# A minibinder against the EGF-like domain-containing protein of Caenorhabditis bovis

Target sequence: MAQVKRAVDDIEEAENHIEEEVKAELDKAAHSLKESAKEKQEEIASGVAKNLEPCASVDCNNRGTCIGTKNTFICACQIGYSGKHCEETVCDSARDCNGRGICLGTTNQLTCLCNLGFTGKRCETPI

Starting binder: GIKELVKSHSKQLKQAIRFVVKNNTDIIETARQLKMIKIILKKTLKQLRRLKRRLRRKLKKKKN

Modelled complex:
């Protein structure tokens, strides 16, 4: 009886804690990303105004759509690719995180965000 | 217990967010990965709410 009631209180406290702290971190990251995107957009607009040469698909290794100029551009990469030039391969959750988490990053530099109940670099260890 | 498990998970979520921002120069991919992290947070909260409801149901059943 008391153990079950204490467990409910613990879950509620944990729920509020994780929502507050992770949401704050996400909001900070989203703001930082928005500012970076705005700076990149202004750089591209400046290059267009100066009649700089447009970028092309080859600038994204033919694995994405190039937006901008040869001087500054963004690649909208095809699924499975990432990087400034779509030169990287996105890592795989089943292969790289034992299917117990999501894989973030590339095959060369990755981190696993493990499902609740798992830990370890590749989500290999149950908690 | 559950407090330690969730605290460890919260730390992992924050570390994942920092990794994505720091180690990704691709604005579009960064946005996609932050969205994936947000989905995981929502799933975690949903799992905790389900467990809470099941435990409250046990308390109610034992009272009867």
């Amino acid at each position: 009886m008391a153990q079950v009631k204490r467990a409910v209180d613990d879950i509620e406290e944990a729920e509020n804690h994780i929502e507050e702290e992770v949401k704050a971190e996400l909001d900070k990251a989203a703001h930082s990303l928005k500012e970076s995107a705005k700076e990149k957009q202004e750089e591209i607009a400046s290059g267009v105004a100066k009649n700089l040469e447009p970028c092309a698909s080859v600038d994204c290794n033919n694995r994405g759509t190039c937006i901008g100029t040869k001087n500054t551009f963004i690649c909208a990469c095809q699924i499975g690719y990432s990087g400034k030039h779509c030169e990287e391969t996105v890592c795989d959750s089943a292969r790289d995180c034992n299917g117990r988490g999501i894989c973030l990053g590339t095959t060369n530099q990755l981190t696993c965000l493990c499902n609740l109940g798992f830990t370890g670099k590749r989500c290999e260890t149950p908690i | 217990g559950i407090k330690e498990l969730v605290k460890s998970h919260s730390k992992q979520l924050k570390q994942a967010i920092r990794f994505v921002v720091k180690n990704n120069t691709d604005i579009i991919e960064t946005a996609r990965q932050l969205k994936m992290i947000k989905i995981i947070l929502k799933k975690t909260l949903k799992q905790l709410r389900r467990l809470k409801r099941r435990l409250r149901r046990k308390l109610k059943k034992k009272k009867n």

All structures and binding outcomes here are computed predictions, not measurements.

## The binder's loop and its flanking helices

The first mutant is L5E + D26T + E29Y. Binder L5 lies against target L116 and I127, D26 hydrogen-bonds to the backbone of target G83, and E29 touches target S82. The predicted classification is affinity-reducing. Y29 reaches target V90 and G105, but E5 loses L116 and T26 the hydrogen bond, losses that may outweigh the gain.

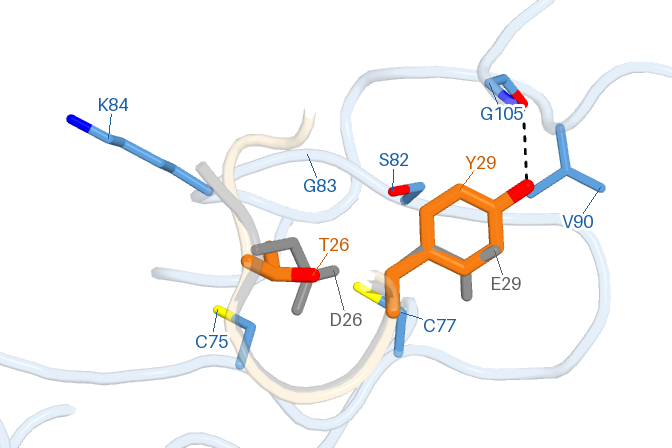
E29Y and D26T near target S82, G83 and G105, with old side chains gray, new ones orange and target residues blue. Throughout, dashed lines are the polar contacts of just the one model drawn; the description keeps to bonds found in a majority of the models.

The starting design remains the incumbent and receives R18H + T25W + L55I. R18 forms a salt bridge with target E25, binder T25 touches target K84, and L55 covers target V4, A7 and V8. For predicted binding, the combination is detrimental. H18 hydrogen-bonds to E25, W25 stays on K84, and I55 keeps only V8. These contacts single out no cause.

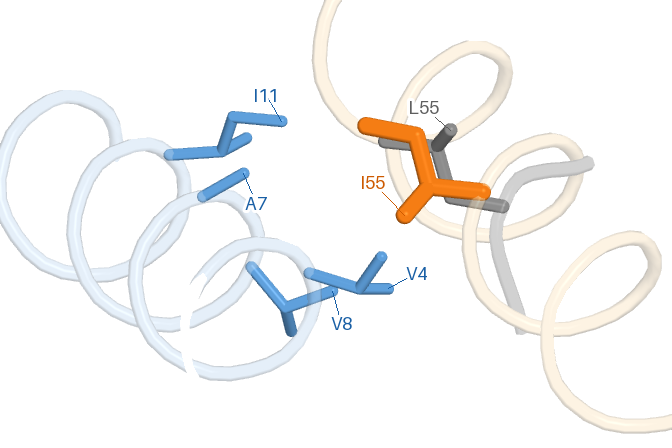
L55I beside target V4, A7 and V8.

In I17H + I27W + I28N, the three isoleucines start against target E25 and L26, target L33, A37 and K40, and target I74 and A76, respectively. In silico, this looks like a major downgrade. H17 keeps its neighbors and adds a backbone hydrogen bond, but W27 retains only L33 and N28 hardly reaches the target. These largely nonpolar surfaces probably suit compact hydrophobic side chains better.

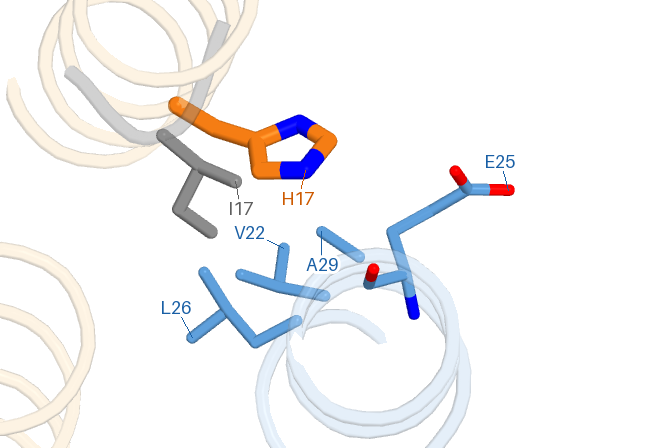
I17H beside target E25, L26 and A29.

Next comes K3H + F19N + V20W. K3 pairs with target D10 and E13, F19 spreads over target L104, G105 and Q109 through T111, and V20 touches L104. According to the prediction, the mutant is far worse at holding the target. H3 trades salt bridges for a hydrogen bond, W20 stays on L104, and N19 merely grazes T111. Losing the ring's broad coverage is a plausible cause, though it is not isolated.

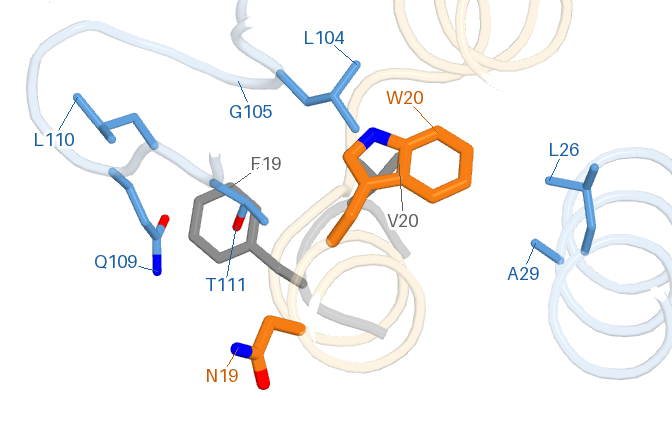
F19N and V20W near target L104, Q109 and T111.

In S10K + N23H + D26N, S10 starts against target I18, while N23 hydrogen-bonds to target Q109 and D26 to the backbone of target G83. Swapped into the incumbent, these substitutions boost predicted binding, and all three are carried forward. K10 adds a salt bridge to target E21, H23 keeps Q109, and N26 bonds to the backbones of both target C75 and G83. Lysine suits the acidic helix, and asparagine can donate hydrogen bonds where aspartate cannot; either may help.

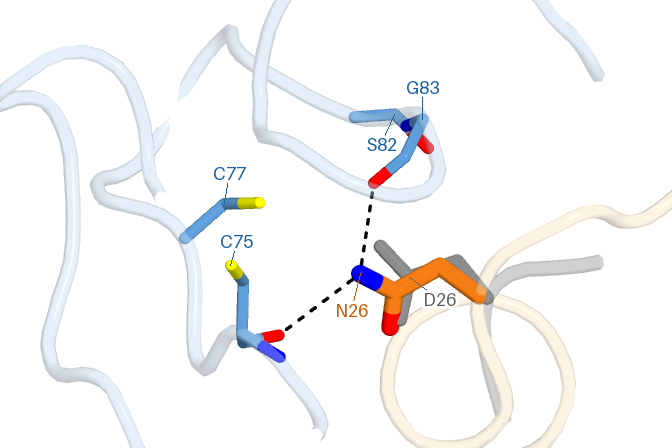
D26N beside target C75 and G83.

## Helix 2 and the target's long helix

R18Y + T30W + L41Y changes the arginine paired with target E25, a threonine on target L33 and a leucine on target V22. Relative to the incumbent, the mutant is predicted to be an equivalent binder, so it is not kept. W30 adds target S32 and S36, and Y41 adds target I18, E19 and L26, but Y18 has no lasting contact. Gains and losses may cancel.

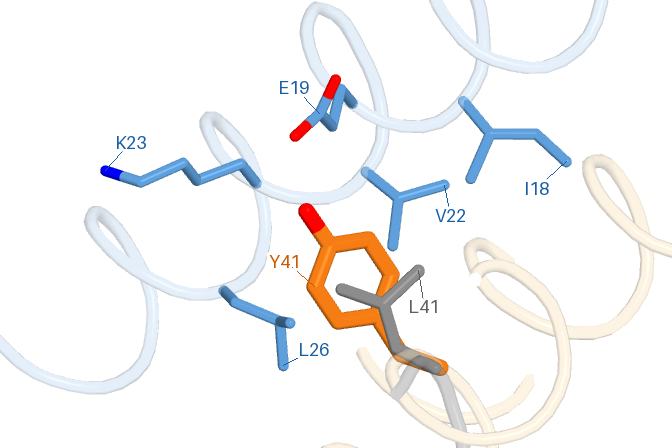
L41Y among target I18, E19, V22 and L26.

R18Q + T44V + L55G again removes the bridge to target E25, and alters T44 on target L116 and L55 on target V4, A7 and V8. Its predicted classification is affinity-neutral. Q18 hydrogen-bonds to E25, while V44 and G55 make only glancing contact. Since even glycine is tolerated, position 55 probably contributes little.

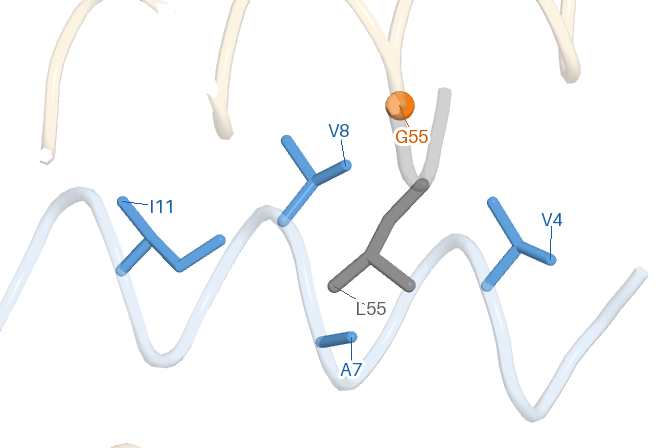
L55G beside target V4, A7 and V8.

In S8H + L55I + R56V, S8 starts by brushing target T119 and I127, L55 covers the same patch as before, and R56 touches target V8 and pairs with target E12. For predicted binding, the set is neutral. H8 hydrogen-bonds to T119, I55 keeps only V8, and V56 loses the salt bridge. Binder K52 picks up E12, perhaps compensating.

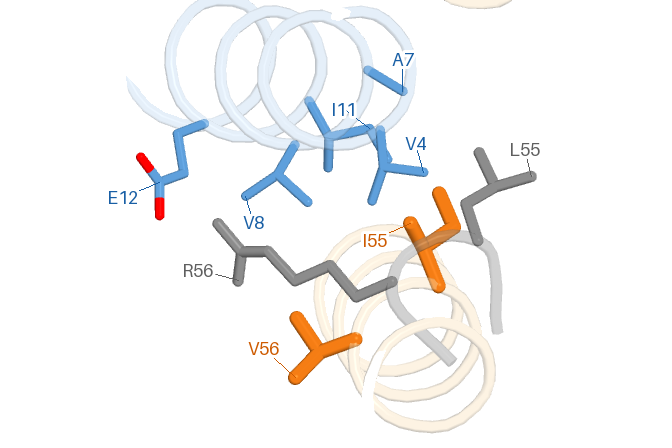
L55I and R56V near target V8 and E12.

S8E + N26D + I28V alters the same serine, the asparagine bonded to target C75 and G83, and the isoleucine on target I74 and A76. In silico, it looks like a wash. E8 hydrogen-bonds to target T119, D26 loses C75, and the shorter V28 only skims the target strand. The C75 bond thus seems dispensable, at least in this combination.

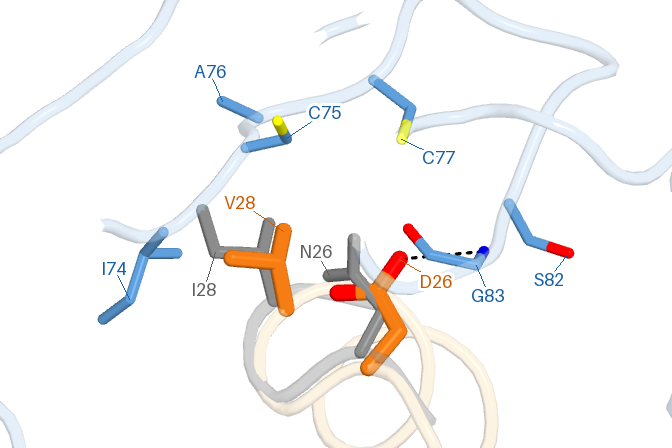
N26D and I28V near target I74, C75 and G83.

## Helix 1 and the target's loops

In I2L + T25S + K62E, I2 rests on target I11, binder T25 grazes target G83 and K84, and K62 touches target M1. The mutant is predicted to be no better or worse at holding the target. The replacements keep much the same partners, which probably explains why.

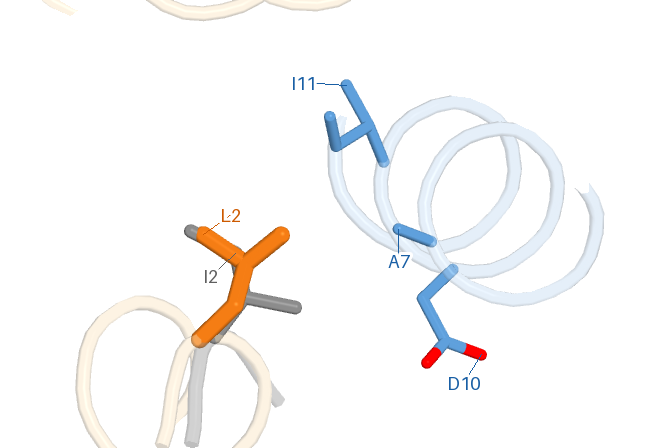
I2L beside target I11.

H9L + I17V + T25S changes that threonine again, along with H9, which touches target L116 and bonds to the backbone of target C114, and I17, on target E25 and L26. In the incumbent, these substitutions do not alter predicted binding. L9 keeps L116 without the hydrogen bond, V17 keeps both partners, and S25 stays marginal. A smaller hydrophobic residue appears adequate at 17.

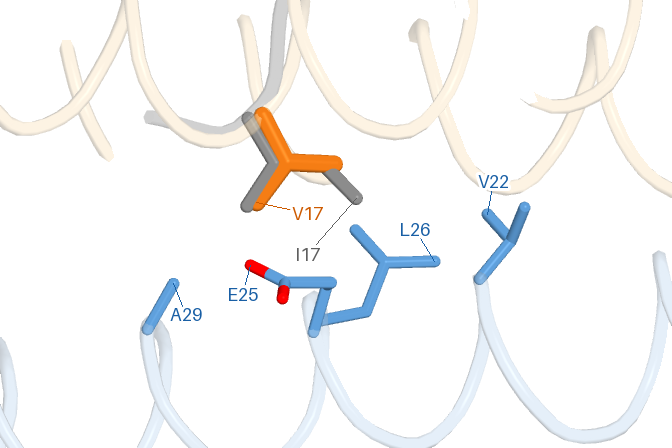
I17V beside target E25 and L26.

For V6Y + S8F + Q47W, V6 starts on target A14 and I18, S8 at the edge of target T119 and I127, and Q47 on target L116. The computed result is a binder equivalent to the incumbent. The rings meet those same residues, while binder H9 and Q12 lose their hydrogen bonds to target C114. Any benefit from added bulk may be spent displacing these neighbors.

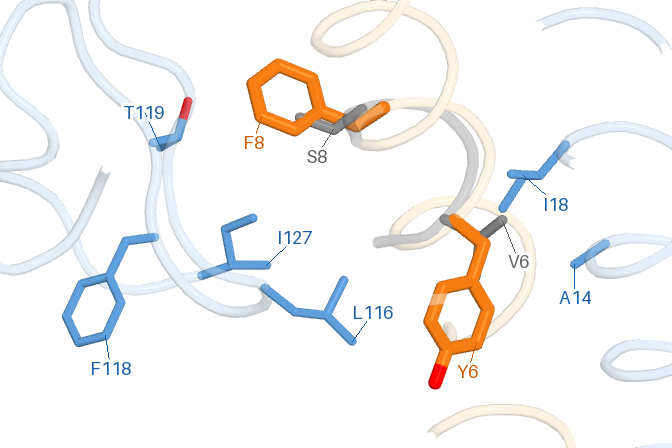
V6Y and S8F near target A14, I18, T119 and I127.

In L5M + I17Y + R32H, L5 lies against target L116 and G117, I17 against target E25 and L26, and R32 just reaches target V90. The predicted classification is affinity-neutral. M5 and Y17 preserve their contacts, H32 makes no persistent one, and binder K10 loses target E21. Position 17 apparently has room for a ring, and the K10 bridge seems not to be essential.

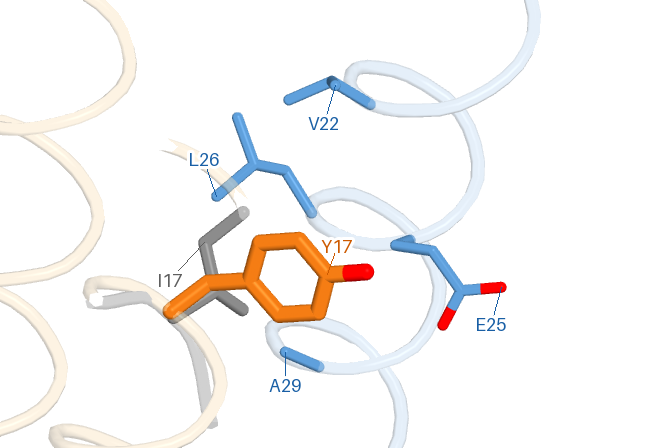
I17Y beside target E25 and L26.

L5F + N26Q + K62M changes the same leucine, the asparagine bonded to target C75 and G83, and the lysine on target M1. For predicted binding, it is strongly detrimental. F5 adds target I127 and M62 keeps M1, while Q26 still bonds to C75 but no longer to G83. Binder H9 and Q12 also lose bonds to target C114 and F118, respectively. Glutamine may fit the loop poorly, but the contacts hardly explain so large a drop.

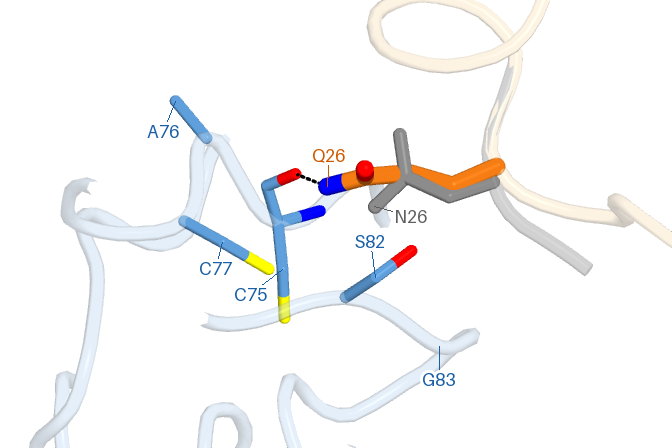
N26Q beside target C75 and G83.

In I2P + L5F + L13I, I2 starts on target I11, L5 on target L116 and G117, and L13 on target V22 and L113. In silico, this looks like a downgrade. P2 leaves I11, I13 keeps its partners, and F5 again adds target I127 as binder Q12 loses target F118. Both mutants with F5 fare worse, casting suspicion on the ring without isolating it.

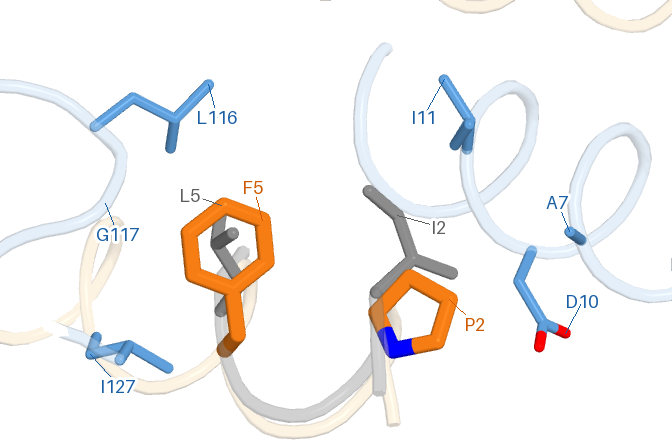
L5F and I2P near target I11, L116 and I127.

## The binder's C-terminal half and its neighbors

I17H + L48N + L59I replaces the isoleucine on target E25 and L26, a leucine on target I11, and another on target M1 and V4. The mutant is predicted to be far worse at holding the target. It yields no reliable bound arrangement, so new contacts cannot be read. Polar residues at two hydrophobic positions are a plausible cause, and H17 also featured in an earlier steep decline.

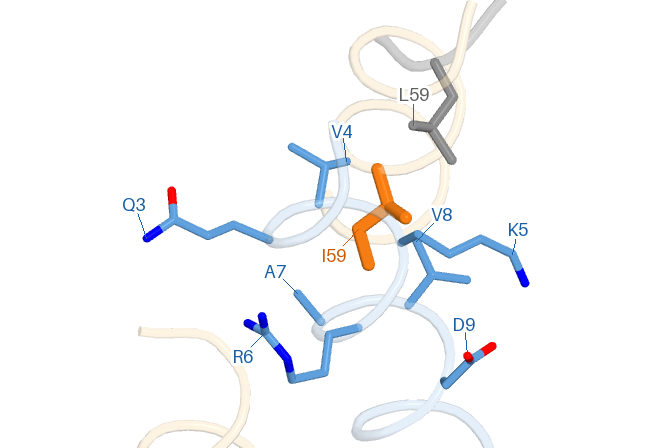
L59I near target V4, K5 and V8, with the mutant laid onto the incumbent's pose.

In H9Q + L41F + L48I, H9 touches target L116 and bonds to target C114, L41 touches target V22, and L48 touches target I11. Introduced into the incumbent, the substitutions boost predicted binding, and all are carried forward. Q9 preserves the histidine's contacts, F41 spans target E19, V22 and L26, and I48 shifts to target E15. The ring's wider coverage may help, but tyrosine covered similar ground with no net gain in other company, so the credit stays with the set.

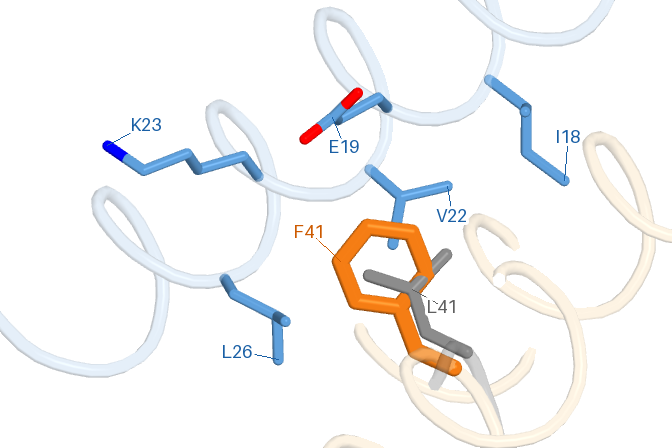
L41F against target E19, V22 and L26.

I2L + K60L + K63S alters the isoleucine on target I11 and two lysines with no stable target contact. The mutant is predicted to be equivalent to the new incumbent and is not kept. L2 keeps I11, L60 stays clear, and S63 only brushes target M1, so the interface presumably changes too little to matter.

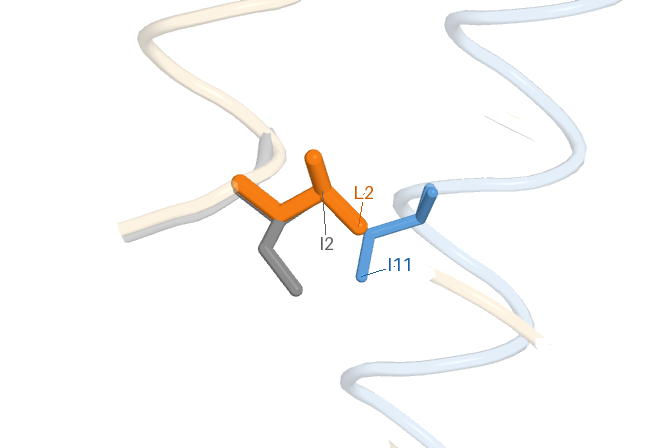
I2L against target I11.

## What the target wants

The best design carries H9Q + S10K + N23H + D26N + L41F + L48I and is predicted to bind better than the start, with a confidently modelled interface.

Final binder: GIKELVKSQKKQLKQAIRFVVKHNTNIIETARQLKMIKIIFKKTLKQIRRLKRRLRRKLKKKKN

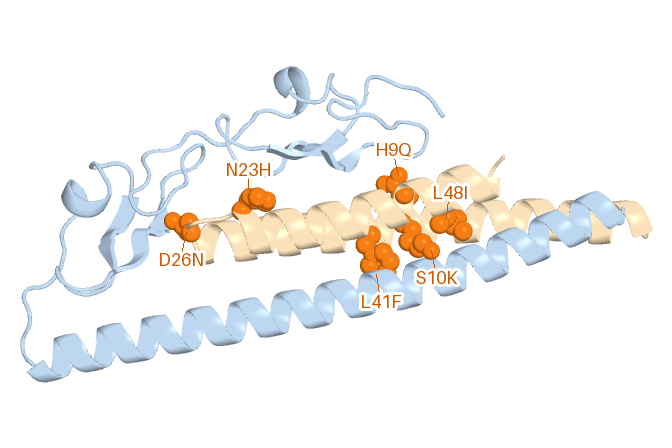
The final complex, with the target pale blue, the binder pale orange and side chains that differ from the start as orange spheres.

Since substitutions always came in groups, preferences at single positions are inferences. The predictions favor a hydrophobic face along the target's long helix, with binder V6, L13, I17, I27 and F41 covering its nonpolar residues from A14 to A37. Binder F19, V20, I37 and I40 cover the target's strand residues around L104 and L113, and I28 meets target A76. Positions 19 and 41 appear to suit phenylalanine, and 27, 28 and 48 aliphatic side chains.

Around this core, the predictions favor basic binder residues at 10, 14, 18, 49, 52 and 56, facing the target's glutamates, although individual bridges appear expendable. Amides at binder 9, 12 and 26 suit exposed target backbone at C114, F118, C75 and G83, and H23 bonds to target Q109. Binder positions 8, 55, 60 and 63 look permissive.

The predictions argue most against mutants that put histidine at binder 17, asparagine at 19, 28 or 48, or glutamine at 26. Tryptophan at 20 or 27, glutamate or phenylalanine at 5, and proline at 2 also deserve caution.